Review of CDR3 replacements in a nanobody against a Lates calcarifer chemokine

The target is the chemokine interleukin-8-like domain-containing protein from Lates calcarifer.
Target sequence: MFSVCLRGFSPAHGPNEMSPASCCFKFFPKRIPKPHIISIIKTHKRCSEKAFVVGTPYGPLCVRQALDWAKKAFNEQSSENQ
Starting nanobody, the first baseline: QVQLQESGGGLVQAGGSLRLSCAASGSSISNYDAGWYRQAPGKEREFVAGISRGGITLYADSVKGRFTISRDNAKNTVYLQMNSLKPEDTAVYYCAVGEPYGGLLPLAAEFYYDYWGQGTQVTVSS

Co-folded model of the target and the binder:
């Protein structure tokens, strides 16, 4: 039960600070295989870079929202939940 | 862009030792995380050991205490010291490197690695 989308605990810019919603500053550059995607969540609008946080069995990974595979995965997750 | 060549494999009796080397060319391994994987006949390739750019190591449970991963950035080489070898360690061993990702280290995830060697056979006889 660990999440990078911390409500004020995950630093947007550094450790040990009370900060707003989690933001991404470094991006995993490659496709994450669909069977390893546990969850995929948009980062907050106020973050400087648009990202998804992708939950995997190996921990959370930041990916850019502009990536076609990531957008498709996000949309498929939303469809399945409807 | 990075080429990897494994060496040091061969035939060894159970209880013996081997040291595998993974020589890199095309780029400095000081900028990469590295790992060793193995694949036995009829099985899926499995994680053996990983070492981050910063020297943090991770091992599969089946090799903890027997295998040691290390890196020598000056020689552009990653090593796997394998001690107390068992017949079940028989496999083709692959070296891999990937660009580091900040935060959590997915060293055990195959999709993390960008470049792979061709493999070296290790055979442990009983």
């Amino acid at each position: 039960m660990f999440s990078v989308c911390l409500r004020g605990f995950s630093p947007a810019h550094g450790p040990n600070e009370m900060s707003p919603a989690s933001c991404c500053f470094k991006f995993f550059p490659k496709r994450i295989p669909k069977p390893h995607i546990i969850s995929i969540i948009k980062t907050h609008k106020r973050c400087s870079e648009k990202a998804f946080v992708v939950g995997t069995p190996y921990g959370p990974l930041c990916v850019r929202q502009a990536l076609d595979w990531a957008k498709k995965a996000f949309n498929e997750q939303s469809s399945e939940n409807q | 862009q990075v080429q990897l060549q494994e060496s040091g494999g061969g035939l060894v009796q159970a209880g013996g030792s081997l040291r595998l080397s993974c020589a890199a060319s095309g780029s400095s391994i000081s900028n990469y995380d590295a790992g060793w994987y193995r694949q036995a006949p009829g099985k899926e390739r499995e994680f053996v050991a990983g070492i981050s750019r910063g020297g943090i190591t991770l091992y599969a449970d089946s090799v903890k205490g027997r295998f040691t991963i290390s890196r020598d950035n000056a020689k552009n080489t990653v090593y796997l010291q394998m001690n107390s070898l068992k017949p079940e360690d028989t496999a083709v061993y692959y070296c891999a490197v990937g660009e580091p990702y900040g935060g959590l280290l997915p060293l055990a995830a195959e999709f993390y690695y960008d470049y792979w060697g061709q493999g070296t056979q290790v055979t442990v006889s009983s």
Nothing here has been measured at the bench: every structure and every binding effect below is a computer prediction.

If Tyr101Arg is introduced, the predicted verdict for binding is impairment, and the baseline stays as it is. Position 101, counting straight along the chain, lies in CDR3, as do all the positions discussed here. In the baseline, Tyr101 packs against the target's Lys26, Phe27, Phe28, Leu61 and Cys62, and its side chain hydrogen-bonds to the backbone of Cys62. The model finds no placement for Arg101 that it can trust. A likely reason is that arginine brings a positive charge close to Lys26, which is also positive.

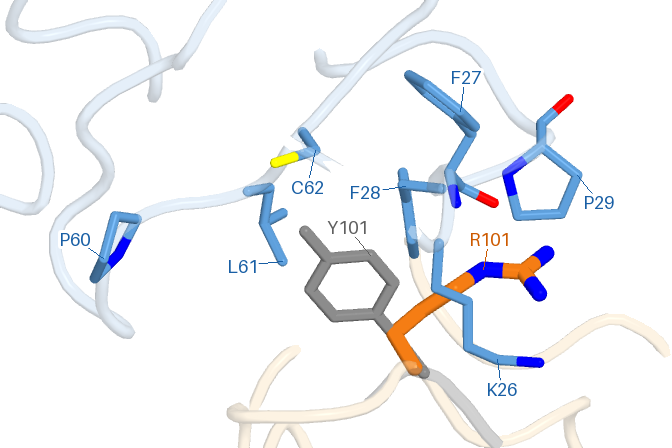
Tyr101Arg laid onto the earlier design's pose, with the old side chain gray, the new one orange and the target's residues, including Lys26, Phe27, Phe28 and Leu61, blue. Each close-up shows one of several predicted models, with close polar atoms joined by dashes; only those that persist from model to model count as bonds in the text.

As a result of Tyr113Ser, predicted affinity toward the target is lost, so the baseline is unchanged. Tyr113 has one listed contact, a hydrogen bond from its own backbone to the target's Lys30. Serine could in principle make the same bond, yet the mutant has no reliable modelled pose. The contacts alone don't explain the loss; the missing aromatic bulk may matter to the loop itself.

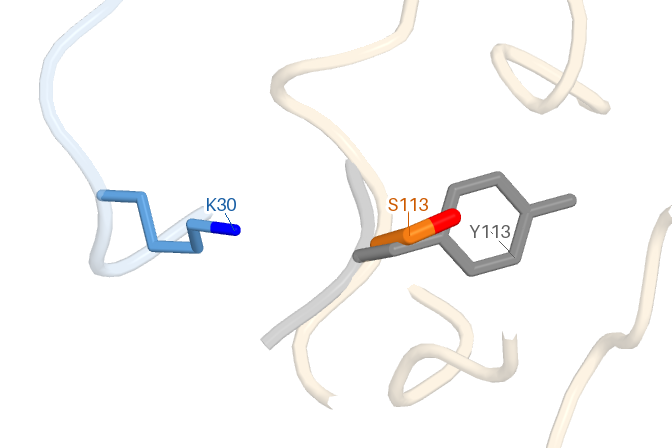
Tyr113Ser beside the target's Lys30.

Looked at Phe111Ile today. Predicted call: reduces binding. The baseline keeps Phe111, which packs against the target's Phe28, Ile32, Pro33, His36, Tyr58 and Leu61, the widest set of contacts in the starting design. The modelled position of Ile111 is too uncertain to read. Isoleucine is still greasy, but it is smaller and has no aromatic ring, which probably leaves this broad patch less well covered.

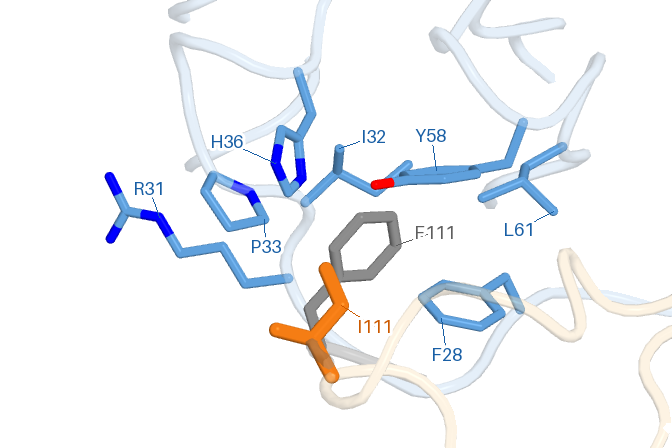
Phe111Ile among the target's Phe28, Ile32, Pro33, His36, Tyr58 and Leu61.

If Tyr113Gly is introduced, the predicted verdict for binding is impairment, and the baseline stands. The starting point is again the backbone hydrogen bond from Tyr113 to the target's Lys30, and again the mutant's pose cannot be relied on. Glycine removes the side chain altogether and makes a loop more flexible, which may be part of the cost. Like serine, it lacks the ring.

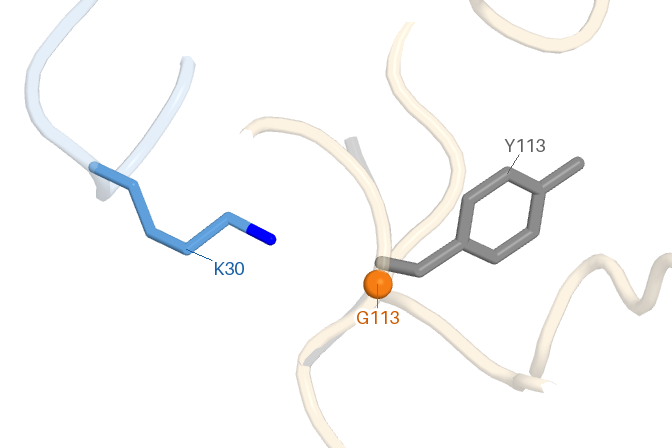
Tyr113Gly laid onto the earlier design's pose, beside the target's Lys30.

As a result of Ala108Leu, predicted affinity toward the target is gained, and the replacement is carried forward into the baseline. Ala108 packs against the target's Tyr58, and so does Leu108; no new partner appears. The simplest inference is that the larger greasy side chain covers more of the same tyrosine.

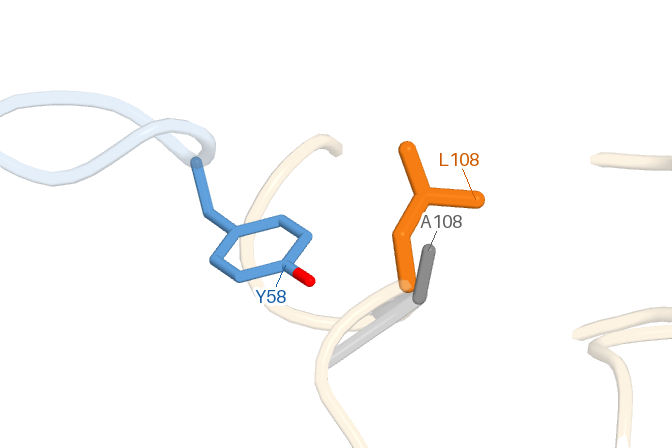
Ala108Leu against the target's Tyr58.

Looked at Tyr112Phe today. Predicted call: reduces binding. The baseline, now with Leu108, keeps Tyr112, which packs against the target's Phe28. The replacement removes only a hydroxyl group and leaves the ring, but the model no longer gives a dependable pose. Nothing in the listed contacts shows that hydroxyl at work on the target, so the cause stays open.

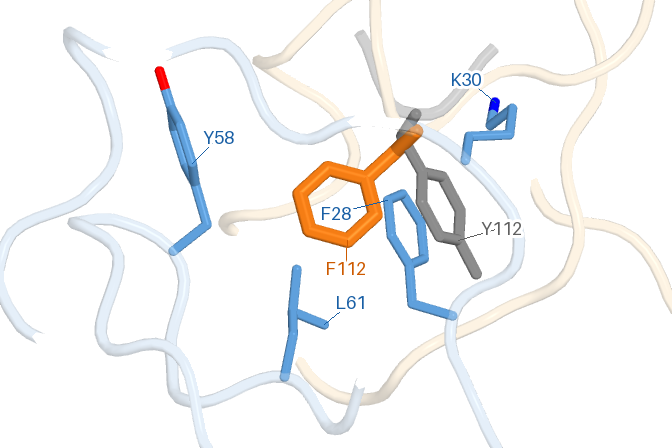
Tyr112Phe near the target's Phe28, Lys30, Tyr58 and Leu61.

If Asp114Asn is introduced, the predicted verdict for binding is no real change, and the baseline keeps Asp114. The aspartate packs against the target's Lys30 and forms a salt bridge with it. Asparagine has no charge, so the salt bridge goes, and only a glancing contact with Lys30 is left. Meanwhile the backbones of Phe111 and Tyr113 each pick up a hydrogen bond to Lys30, which may make up for the loss.

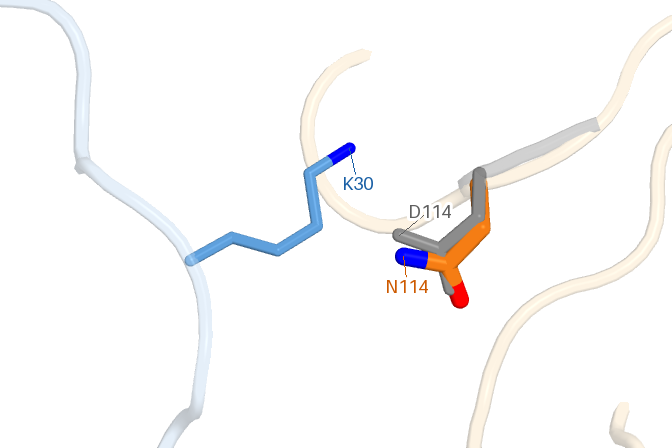
Asp114Asn beside the target's Lys30.

As a result of Pro106Leu, predicted affinity toward the target is gained, and Leu106 joins Leu108 in the baseline. Pro106 only grazes the target's Tyr58 and Leu61, whereas Leu106 packs firmly against both. Elsewhere, the Tyr101 side chain gains a hydrogen bond to the backbone of Lys26, and the Tyr112 backbone gains one to Lys30. A longer greasy side chain facing two greasy partners plausibly accounts for much of this.

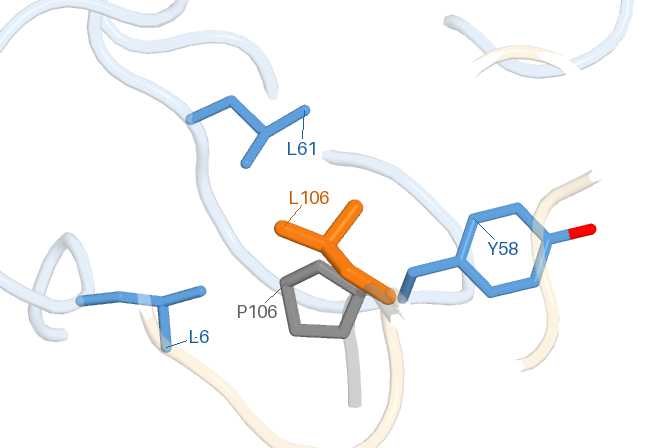
Pro106Leu near the target's Leu6, Tyr58 and Leu61.

Looked at Phe111Tyr today. Predicted call: reduces binding. The baseline keeps Phe111. Both side chains pack against the target's Phe28, Ile32, Pro33, His36 and Tyr58, so the direct contacts match. Around them, Leu106 gains packing on Phe28 while Asp114 loses its packing on Lys30. The added hydroxyl may sit poorly in a largely greasy patch, though the contacts don't prove it.

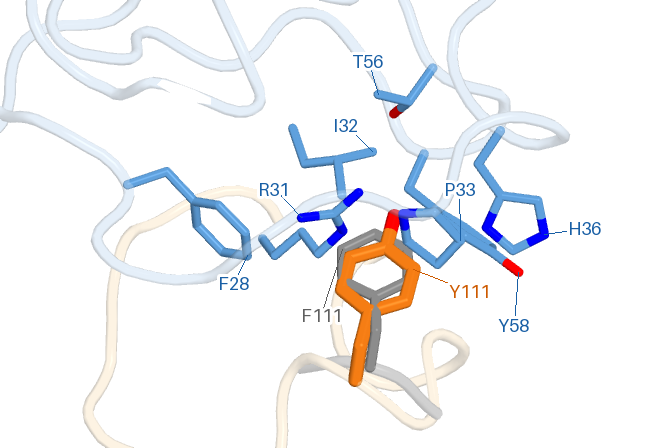
Phe111Tyr among the target's Phe28, Ile32, Pro33, His36 and Tyr58.

If Leu106Phe is introduced, the predicted verdict for binding is improvement, and Phe106 replaces Leu106 in the baseline. Leu106 packs against the target's Tyr58 and Leu61; Phe106 keeps both and adds Gly59 and Pro60. The backbones of Phe111 and Tyr113 gain hydrogen bonds to Lys30. Tyr101 shifts its contacts, gaining Pro29 but giving up its packing on Leu61 and its side-chain hydrogen bonds to the backbones of Lys26 and Cys62. The broader aromatic side chain probably repays that by covering more of the strand.

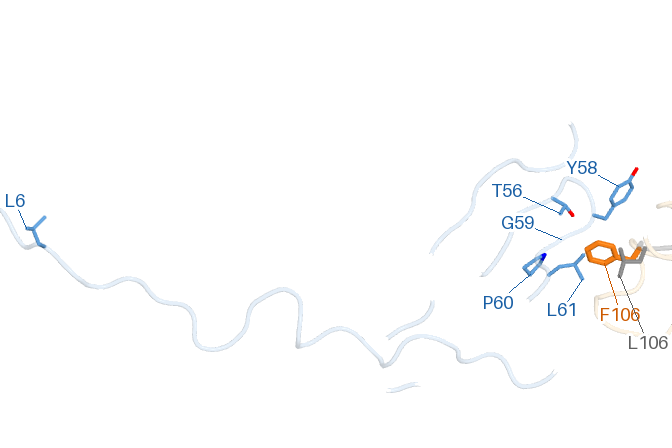
Leu106Phe near the target's Tyr58, Gly59, Pro60 and Leu61.

As a result of Gly102Met, predicted affinity toward the target is lost by a wide margin, and the baseline keeps Gly102. The glycine does little more than brush the target's Leu61. Met102 instead packs against the target's Arg7, and Phe106 loses its contact with Pro60. The likely problem is size: a long side chain where there was none seems to disturb the neighboring contacts.

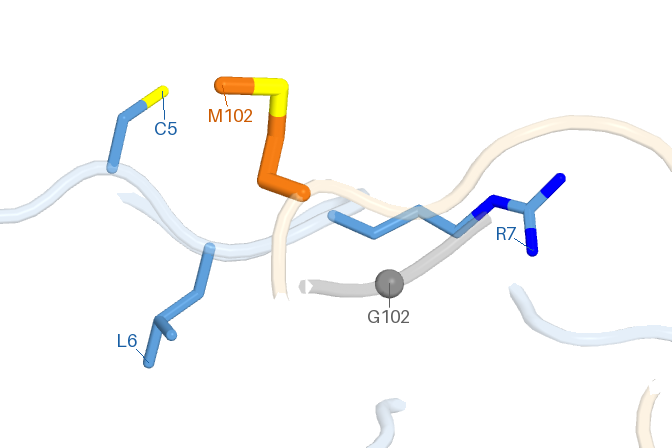
Gly102Met near the target's Cys5, Leu6 and Arg7, with the old binder laid onto the new pose.

Looked at Phe111Tyr today, this time with Phe106 in the baseline rather than Leu106. Predicted call: does nothing much to binding. The baseline keeps Phe111. Tyr111 still packs against the target's Phe28, Ile32, Pro33 and His36, and its backbone still hydrogen-bonds to Lys30. It loses Tyr58 and Leu61 but gains a hydrogen bond to His36. Phe106 also gains Thr56, while Asp114 loses its salt bridge with Lys30. Gains and losses appear to cancel.

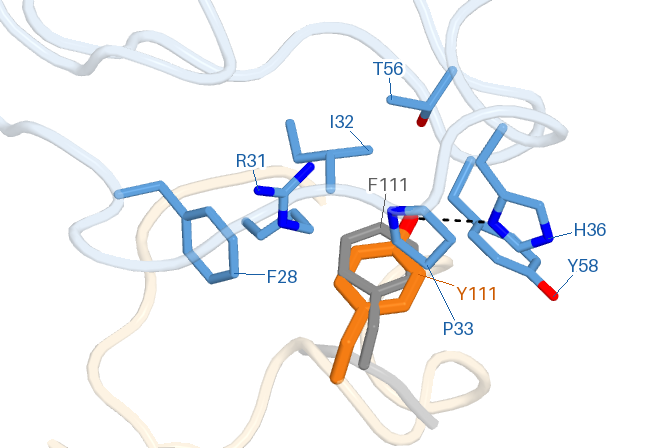
Phe111Tyr, in the design carrying Phe106, among the target's Phe28, Ile32, Pro33, His36 and Tyr58.

If Glu99Lys is introduced, the predicted verdict for binding is no real change, and Glu99 stays in the baseline. Glu99 only skims the target's Lys26, and Lys99 has no lasting contact with the target at all. The backbone of Pro100 gains a hydrogen bond to Lys26. Reversing the charge would matter more if this side chain were closely engaged, and it seems not to be.

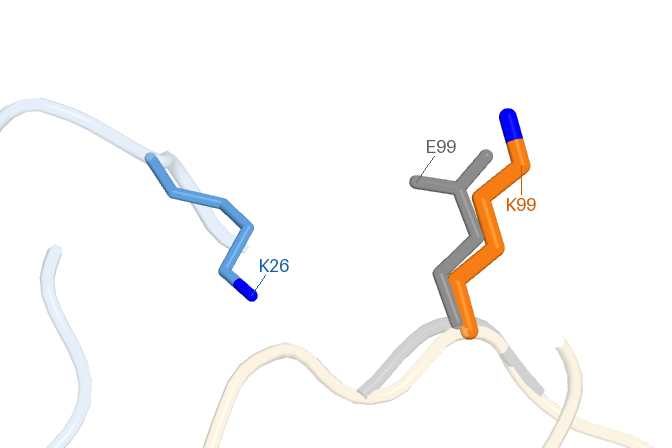
Glu99Lys near the target's Lys26.

As a result of Leu105Met, predicted affinity toward the target is neither gained nor lost to any clear degree, and the baseline keeps Leu105. Leucine and methionine both pack against the target's Tyr58, and Tyr112 additionally packs on Phe28 in the mutant. The two side chains are similar in size and greasiness, which fits the result.

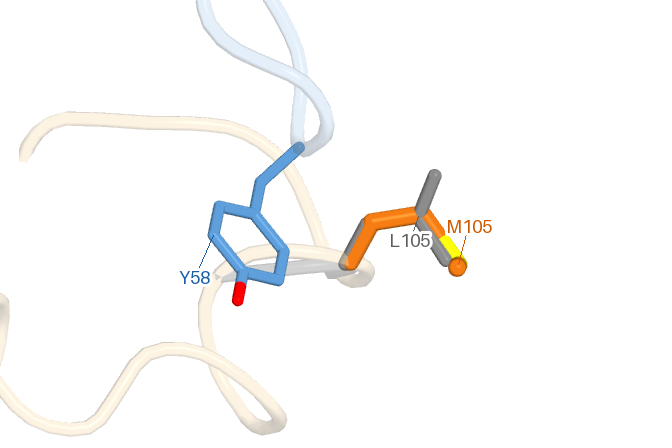
Leu105Met against the target's Tyr58, with the old binder laid onto the new pose.

Looked at Tyr113Phe today. Predicted call: does next to nothing to binding. The baseline keeps Tyr113. The backbone hydrogen bond to the target's Lys30 is present before and after. Phenylalanine keeps the ring and drops only the hydroxyl, which suggests that the hydroxyl is dispensable here. Serine and glycine, both predicted to be worse in the starting design, lack the ring.

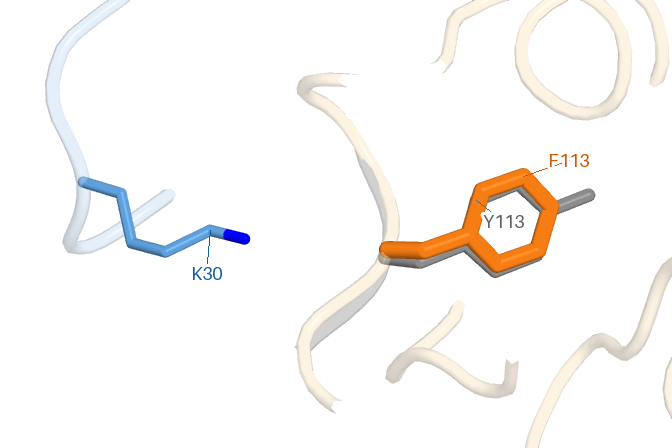
Tyr113Phe beside the target's Lys30.

If Tyr101Gly is introduced, the predicted verdict for binding is severe impairment, and the baseline stays put. Tyr101 now packs against the target's Lys26, Phe27, Phe28 and Pro29. Gly101 has no side chain to do this and merely skims Leu61. The whole pose shifts, and Phe106 loses Pro60. Losing the ring probably removes an important hold on this stretch of the target.

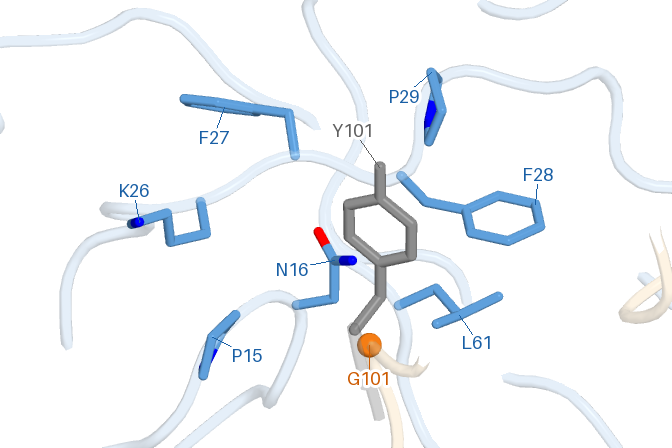
Tyr101Gly near the target's Lys26, Phe27, Phe28, Pro29 and Leu61.

As a result of Tyr101Trp, predicted affinity toward the target is lost, and the baseline keeps Tyr101. Tryptophan holds all four of tyrosine's partners, Lys26, Phe27, Phe28 and Pro29, and adds Leu61. The Tyr112 backbone also gains a hydrogen bond to Lys30, but Phe106 loses Pro60. By contact alone this looks like a fair trade, so the result is not well explained; tryptophan's extra bulk may be too much here.

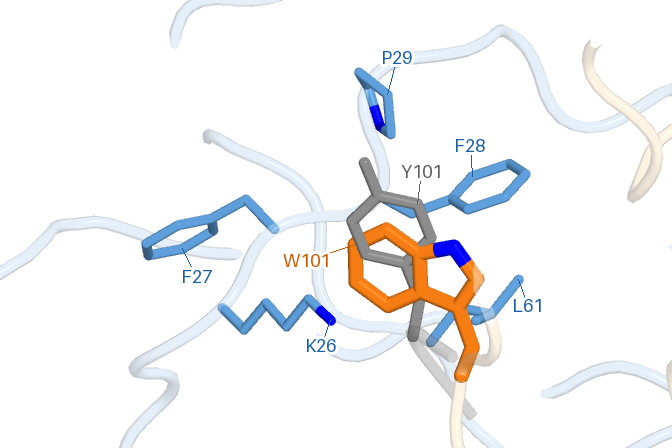
Tyr101Trp among the target's Lys26, Phe27, Phe28, Pro29 and Leu61.

Looked at Tyr101Ile today. Predicted call: reduces binding. The baseline again keeps Tyr101. Ile101 still packs against the target's Phe27 and Phe28 but loses Lys26 and Pro29. The binder's Arg53 also ends up close to the target's Lys26, with like charges facing each other. A smaller side chain without a ring seems to cover too little here.

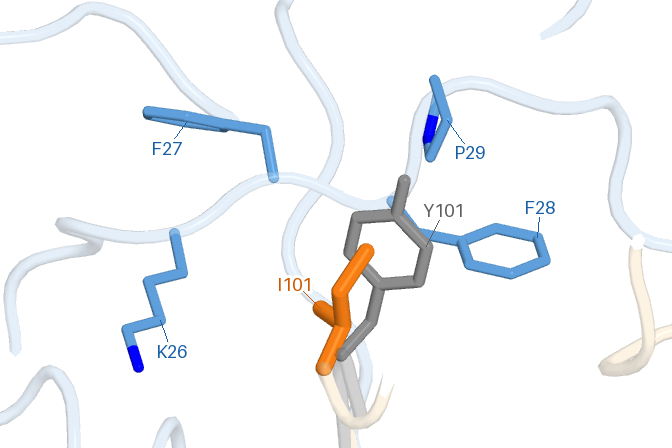
Tyr101Ile near the target's Lys26, Phe27, Phe28 and Pro29, with the old binder laid onto the new pose.

If Phe111His is introduced, the predicted verdict for binding is severe impairment, and Phe111 stays. His111 keeps packing on the target's Phe28 and Pro33 and retains the backbone hydrogen bond to Lys30, and its side chain adds one to the backbone of Arg31. It loses Ile32, His36, Tyr58 and Leu61. Tyr101 trades Lys26, Phe27 and Pro29 for Leu61, while Tyr112 gains packing on Phe28 and a hydrogen bond to His36. A more polar ring is probably a poor match for this greasy patch.

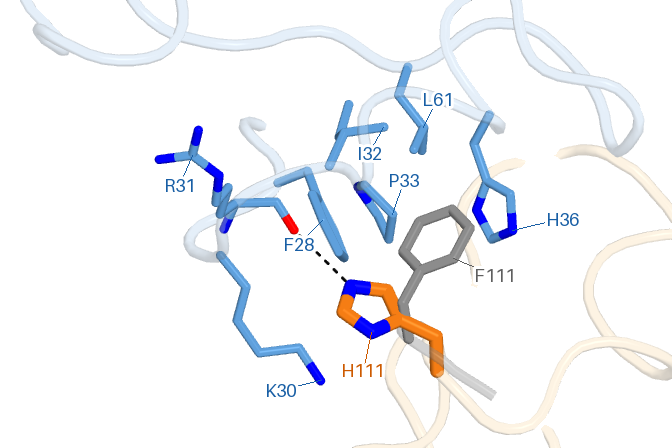
Phe111His among the target's Phe28, Arg31, Ile32, Pro33, His36 and Leu61.

The overall best design is therefore the starting nanobody with Pro106Phe and Ala108Leu. It is predicted to bind far better than the start, though its modelled interface earns only moderate confidence.
Final nanobody: QVQLQESGGGLVQAGGSLRLSCAASGSSISNYDAGWYRQAPGKEREFVAGISRGGITLYADSVKGRFTISRDNAKNTVYLQMNSLKPEDTAVYYCAVGEPYGGLLFLLAEFYYDYWGQGTQVTVSS

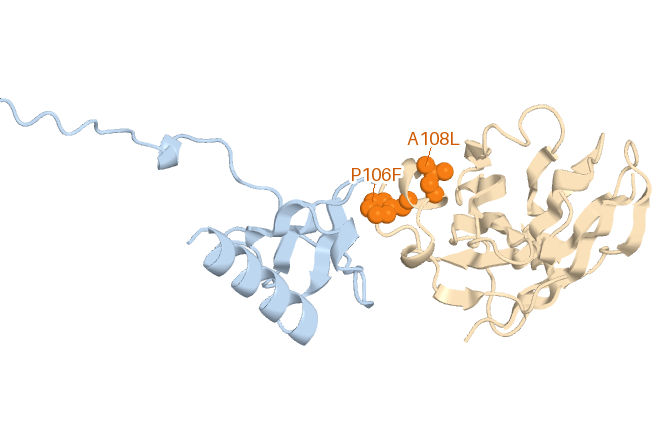
The whole final complex, with the target pale blue, the binder pale orange and the side chains that differ from the start shown as orange spheres.

What this target wants, as far as the predictions go, is a greasy, largely aromatic CDR3. They favor Tyr at 101, against Lys26, Phe27, Phe28 and Pro29; Arg, Gly, Trp and Ile all fare worse. They favor Phe at 111, over the patch from Phe28 to Leu61. Tyr there is worse beside Leu106 but about equal beside Phe106, while Ile and His are best avoided. At 106, larger greasy side chains help, with Phe ahead of Leu and Leu ahead of Pro. At 108, Leu beats Ala against Tyr58.

Position 113 appears to need an aromatic ring, Tyr or Phe, rather than Ser or Gly, and Tyr is favored over Phe at 112 for reasons the contacts don't show. Keep Gly102 free of a bulky side chain such as Met. Positions 99, 105 and 114 tolerate the single replacements tried, so the charge of Asp114 looks optional, though that was tested before position 106 changed.